Designing a nanobody against LSm3

The target was the U6 snRNA-associated Sm-like protein LSm3: MADDVDQQQTTNTVEEPLDLIRLSLDERIYVKMRNDRELRGRLHAYDQHLNMILGDVEETVTTIEIDEETYEEIYKSTKRNIPMLFVRGDGVVLVAPPLRVG

The starting nanobody, numbered sequentially and not by an antibody scheme, was: QVQLQESGGGLVQPGGSLRLSCAASGFTISGVDASWVRQAPGEGREWVSYILGSGDTPYYADSVKGRFTIARDNVKNTLYLLMDSLKSDDTAVYYCARPKSDSEVVSPLSDDFVWGQGTQVTVSS

Co-folded model of the target and the binder:
Amino acid sequence: MADDVDQQQTTNTVEEPLDLIRLSLDERIYVKMRNDRELRGRLHAYDQHLNMILGDVEETVTTIEIDEETYEEIYKSTKRNIPMLFVRGDGVVLVAPPLRVG
Amino acid sequence: QVQLQESGGGLVQPGGSLRLSCAASGFTISGVDASWVRQAPGEGREWVSYILGSGDTPYYADSVKGRFTIARDNVKNTLYLLMDSLKSDDTAVYYCARPKSDSEVVSPLSDDFVWGQGTQVTVSS
């Protein structure tokens, strides 16, 4: 049970992920996948399993390498633009709506 | 030998309708994701529609939403694209495609898909 800002008649957080995604239809959306893959694109479609169709996608893939000299973690990111992606819902870690401020 | 063969294209007037077929061989279309993609002369490929293998949930590009319908006939092992209210902008070679492997993220516009040979749709203005 989560209780937060409001009071007793509070949130229905169980349904929020699909509600937030529904409100993001035809808008840009952020999707975090497993293995440090991030997607930013327009949400064309989705279903109850969080399978999604994204358009005009910017994909960022981050890999971690160990510097052989310093033994420190080096983060390397590769970005690419993909006109259309189908995203399987079972690989989704996090979904966020478009930035409010931007 | 996974193969896809499109048919049903042709010349049609604006406002007309066509049904494209994609006959699958070497695999059973049931349970397999599938997609339609098109390419106009001198242009890049454009995604048109996608249908999930599980549950047959369809998805459409904004440019065809409400006019096109993707459907699967498991008995005939065939994927269809029903096109209504055709416009000159719909003139293109239409391809059906299926993913090569099961992945969390796929693009039917990439080498991650097996493609058919295509069928020409021409909407005369």

However plausible they seem, the structures and binding effects here were all computed, and none was measured.

Round one made three changes to the nanobody, G55S, V105Y and P108I, which together were expected to enhance affinity. In CDR3, V105 had rested against target M33, R37, L39 and L85. Tyrosine kept R37 and L85, reached V87, and formed hydrogen bonds with target R37 and E59. I108 stayed against target M84, added F86, and made a backbone hydrogen bond to M84, while binder S107 lost its own bond there. Unlike proline, isoleucine has a backbone NH to donate, which may have helped, although no change was tested alone. Position 55 in CDR2 had no stable contact either way. This design became the parent sequence.

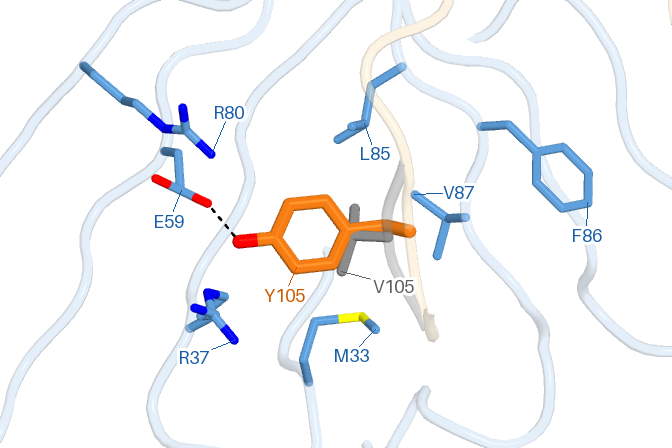
V105Y among target R37, E59, L85 and V87, with the old side chain gray, the new one orange and the target residues blue. Here and below, any dashes link polar atoms that lie close in one sampled model; the discussion ignores those that don't recur across predictions.

Round two tried S103G, E104V, V106I and S107A, all in CDR3, and predicted binding was essentially unchanged. V104 and I106 kept their backbone hydrogen bonds to target R88 and F86 and added packing there. However, position 103 gave up its bond to R88, and binder Y105 lost its bond to target R37. Alanine at 107 only grazed the target, as serine had. Gains and losses may have cancelled, and the parent sequence stayed.

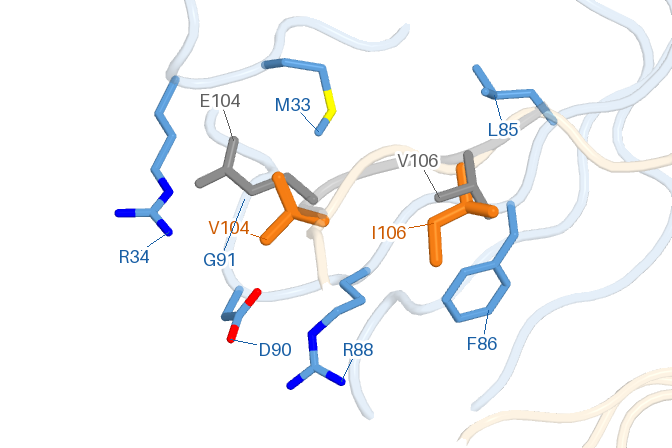
E104V and V106I beside target F86, R88 and G91.

With L52H, Y59R and S103E, the third round gave a design that was far less likely to bind, by the model. In the parent sequence, L52 had touched target N51 and F86, while Y59 had covered A45, Y46, I53 and F86 and hydrogen-bonded to D47. The variant could not be placed reliably. More polar side chains may have suited that largely hydrophobic patch poorly, but the change at S103, whose backbone had bonded to target R88, could also have mattered.

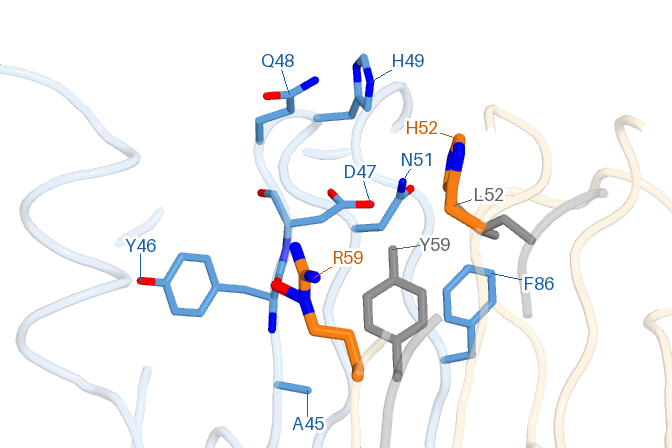
Y59R and L52H with target A45, Y46, D47, N51 and F86.

Round four tested S107D alone, which left expected affinity about where it was. Serine had only brushed target I82, M84 and L85, and aspartate settled against I82. That contact apparently added little, and the change was not kept.

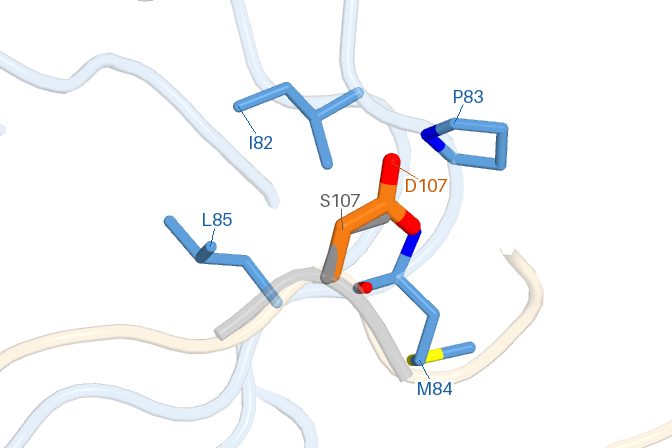
S107D next to target I82, M84 and L85.

The fifth round, Y59N in CDR2, was predicted to weaken binding greatly. No dependable binding arrangement emerged. In this parent sequence, asparagine apparently could neither replace the tyrosine's broad packing and hydrogen bond to target D47 nor support another fit. Tyrosine was retained.

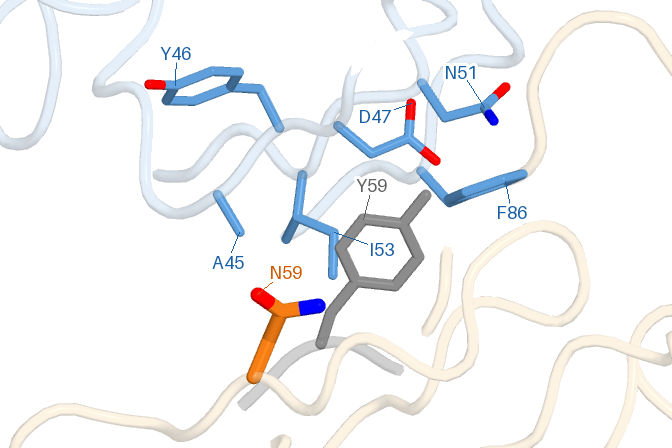
Y59N facing target A45, Y46, D47, I53 and F86.

Round six combined L52D, E104V and V106T, and the result was expected to be a weaker binder. D52 traded leucine's contacts with target N51 and F86 for a salt bridge to R88. V104 added packing against target M33, R34 and G91, and the backbone bonds at 104 and 106 survived. Since E104V had been tolerated in round two, the polar replacements near target F86 were the likelier cost. The changes were dropped.

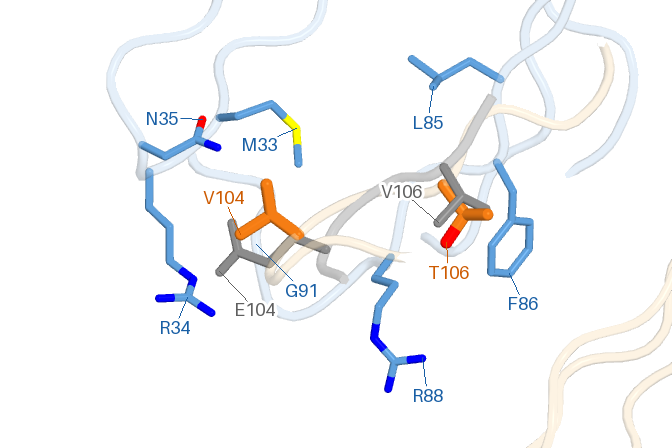
E104V and V106T near target M33, R34, F86, R88 and G91.

In round seven, Y50M was expected to reduce affinity. This CDR2 tyrosine had lain across target I53 and F86, whereas methionine reached only F86. A flexible chain probably covered the hydrophobic pair less well than a flat ring, and Y50 stayed.

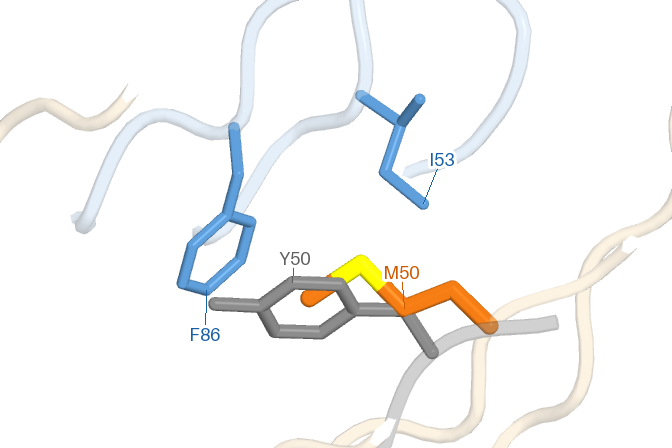
Y50M against target I53 and F86.

Round eight brought I29L, Y105V, V106I and S107D, and this design was predicted to bind more tightly. Returning to valine at 105 gave up the hydrogen bonds to target R37 and E59 but preserved packing against R37 and L85, so those bonds seemed dispensable. I106 added side-chain contact with target F86 to its backbone bond, D107 leaned on target I82, and position 29 in CDR1 made no lasting contact. Better coverage of F86 was a plausible contributor, though V106I and S107D had each appeared in a neutral round and neither could take the credit alone. All four changes entered the parent sequence.

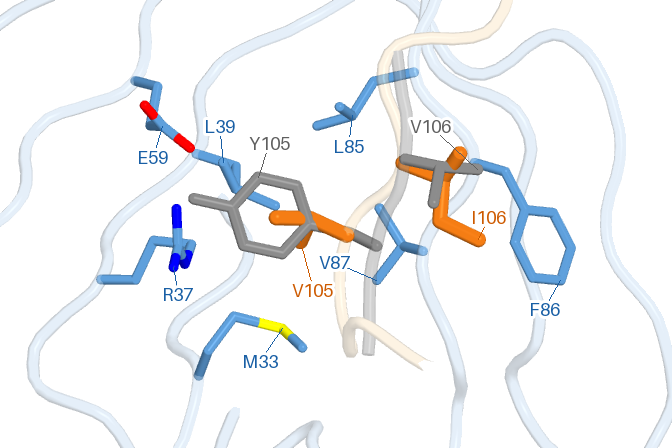
Y105V and V106I with target R37, E59, L85 and F86.

D33E, L52Y, I106V and I108V followed in round nine and were predicted to weaken binding. V106 no longer packed against target F86. V108 held on to F86 but lost I53, M84 and L85, along with the backbone bond to M84. Y52 left target F86, lying against N51 and I53 and bonding to the backbone of target M52, while binder position 33 remained marginal. Thinner hydrophobic coverage was a reasonable explanation, and nothing was carried forward.

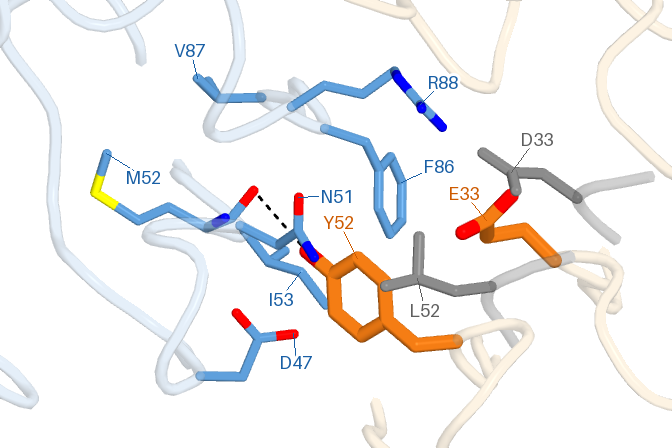
L52Y and D33E around target N51, M52, I53, F86 and R88.

Round ten introduced G31F, I106T, D107S and L109F, giving what was expected to be a much weaker binder. T106 kept its backbone bond but lost its packing on target F86, and S107 loosened the contact with target I82. F109 added target P83 to M84, and F31 found no stable partner. These modest shifts did not explain so large a drop. The parent sequence stood.

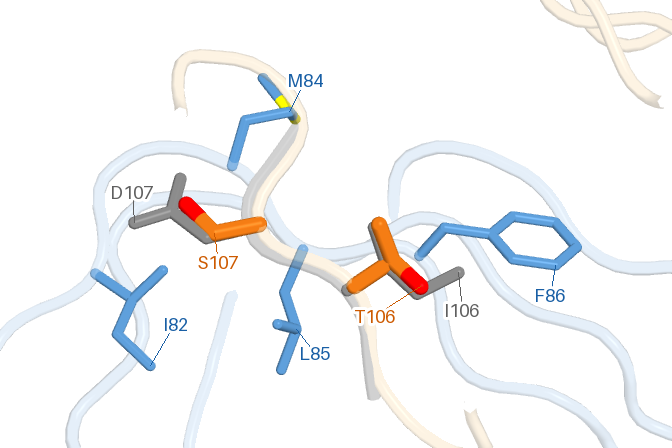
I106T and D107S along target I82, M84, L85 and F86.

Round eleven made the single change Y59S, and the nanobody was more likely to bind, by the model. Tyrosine had contacted target A45 and hydrogen-bonded to D47, whereas serine sat against H44. Elsewhere, binder W47 also reached H44, L52 gained target D47, and S54 formed a hydrogen bond to target N51. The small side chain seemed to let CDR2 settle differently. Asparagine had not done so, perhaps because of its size or because it was tried in an earlier parent sequence. Y59S was adopted.

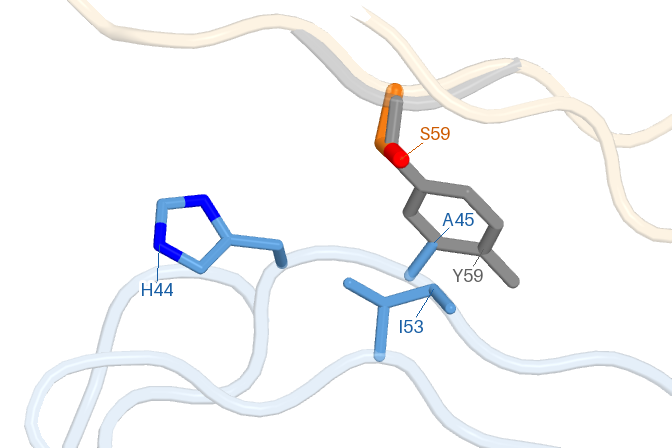
Y59S near target H44, A45 and I53, with the old binder laid onto the new pose.

The twelfth round, with S101M, E104L and V105F, produced a design predicted to bind more weakly. L104 kept the backbone bond to target R88 and removed a like-charge approach to D90, but it lost the salt bridge to R34. F105 reached only the target residues that valine had, R37 and L85, and M101 made no steady contact. Binder D102 also lost its backbone bond to R88. The missing polar contacts may have outweighed any added packing, and the changes were set aside.

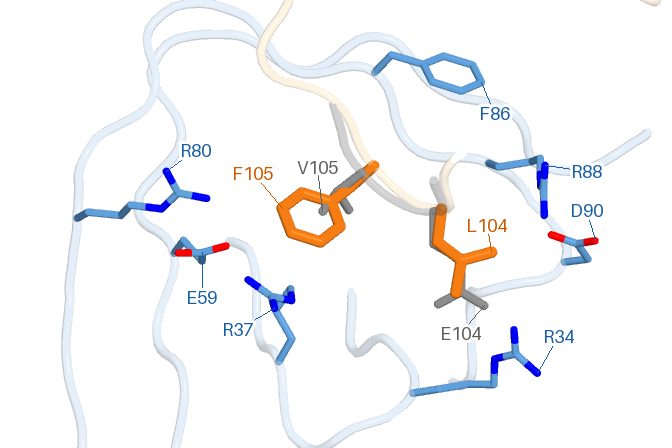
E104L and V105F among target R34, R37, R88 and D90.

In round thirteen, Y50S, L52H and E104T were expected to reduce affinity sharply, and the model found no convincing complex. Binder Y50 had covered target I53 and F86, and L52 had by now spread across A45, Y46, D47, N51, I53 and F86. Replacing both, while removing the charge that paired with target R34, probably took away too much at once. The parent sequence was kept.

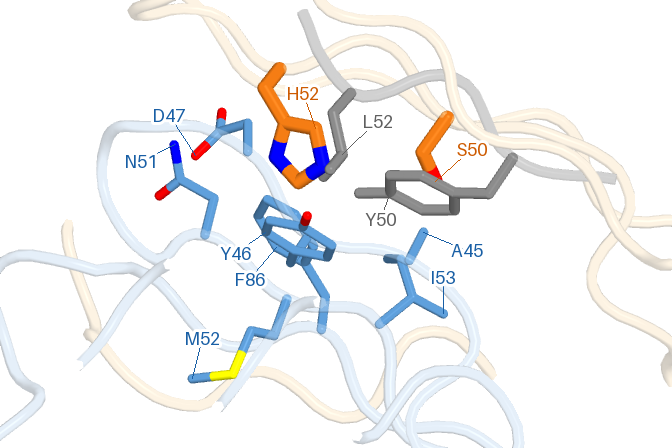
L52H and Y50S with target Y46, D47, N51, I53 and F86.

Round fourteen tried S55H, S103E, E104W and D107Y, and the variant was predicted to bind far more weakly. Its placement was too uncertain to read new contacts. Binder S55 had been hydrogen-bonded to target D47, E104 paired with R34, and D107 set against I82. Every replacement was larger, so crowding was a possible cause, as was the lost salt bridge. None was retained.

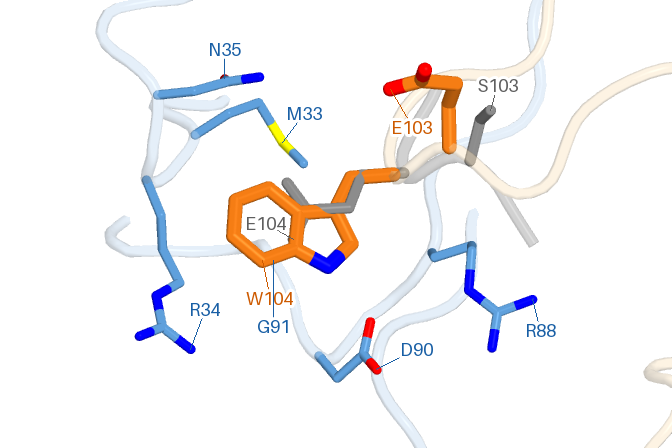
E104W and S103E beside target R34, R88, D90 and G91.

D107F, alone in round fifteen, was predicted to weaken binding severely. Phenylalanine left target I82 for F86 and R88 and took up the backbone bond to F86 that I106 had made in the parent sequence. Binder V105 now bonded to target R88, as E104 had, which suggested that CDR3 had slipped by one residue. Meanwhile, binder L52 lost target F86, S59 lost H44, and D102 lost its bond to R88. The ring seemed to gain its contacts at the expense of the wider interface, and aspartate stayed.

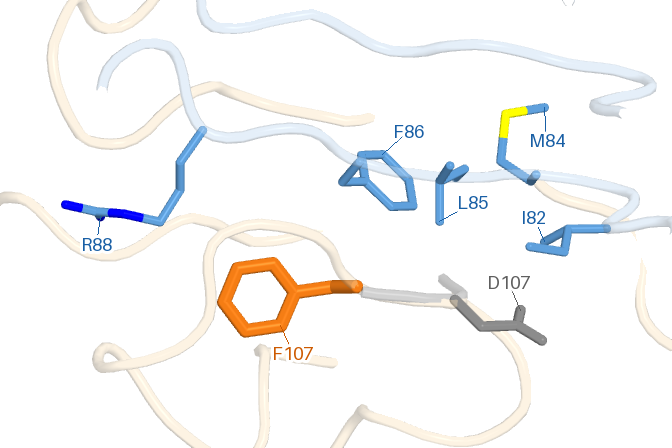
D107F with target I82, M84, F86 and R88.

Round sixteen combined L52V, D102E and L109W, which made binding much less likely, by the model. No reliable arrangement was found. The shorter valine may have failed to span leucine's broad patch, but binder D102 had bonded to target R88 and L109 had touched P83, so the cause could not be isolated. The parent sequence was unchanged.

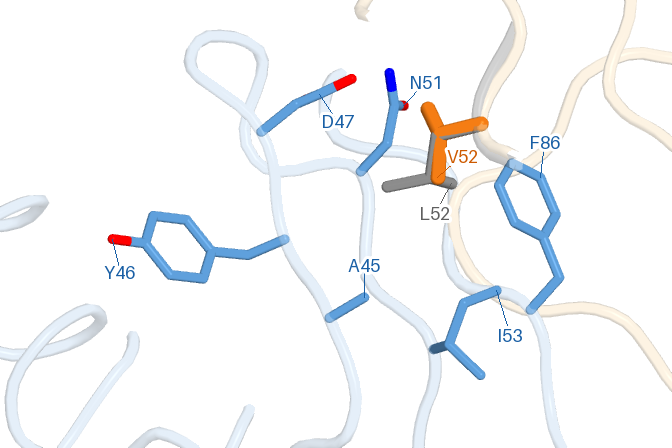
L52V near target Y46, D47, N51, I53 and F86, with the variant laid onto the earlier design's pose.

Round seventeen made Y50K, S101R, E104D and D107Y, and this was expected to be a far weaker binder. It too lacked a trustworthy placement. Lysine put a charge where tyrosine had covered target I53 and F86, aspartate shortened the reach toward target R34, and position 107 again carried a ring. Any of these might have contributed, while S101 had had no stable contact to lose. The changes were discarded.

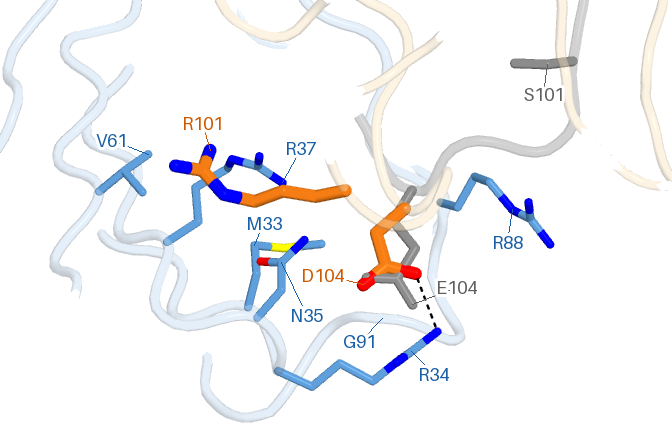
E104D and S101R near target R34, R37, R88 and G91.

The best design overall was therefore the one from round eleven. It carried I29L, G55S, Y59S, V106I, S107D and P108I, and was predicted to bind far more tightly than the starting nanobody, with moderate confidence in the modelled interface.

Its sequence was: QVQLQESGGGLVQPGGSLRLSCAASGFTLSGVDASWVRQAPGEGREWVSYILGSSDTPSYADSVKGRFTIARDNVKNTLYLLMDSLKSDDTAVYYCARPKSDSEVIDILSDDFVWGQGTQVTVSS

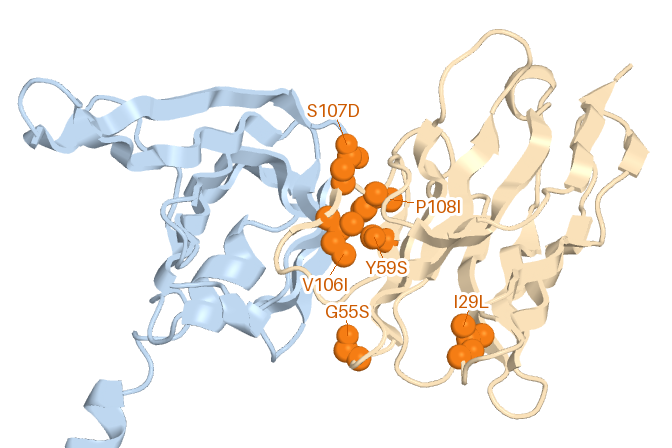
The final complex, with LSm3 pale blue, the nanobody pale orange and the side chains that differ from the start as orange spheres.

Taken together, the predictions favored a CDR3 that ran along the target backbone, with binder positions 104, 106 and 108 hydrogen-bonded to target R88, F86 and M84. The preferred side chains were isoleucine at 106 and 108 for hydrophobic coverage, and glutamate at 104 to pair with target R34, although valine there was tolerated in one combination. Valine sufficed at 105, and aspartate or serine suited 107.

In CDR2, the predictions favored an aromatic Y50 and an aliphatic L52 over target I53 and F86, with serines at 54 and 55 bonding around target D47 and N51, and serine at 59 beside H44. The framework helped too, with binder W47 against target H44 and M84, and salt bridges from binder D62 and K65 to target R42 and D26. The model disfavored methionine at 50, asparagine at 59 and phenylalanine at 107, each tested alone. Combined changes also argued, less directly, against polar replacements at 50, 52 or 106 and against thinning the packing around target F86, where the two loops met.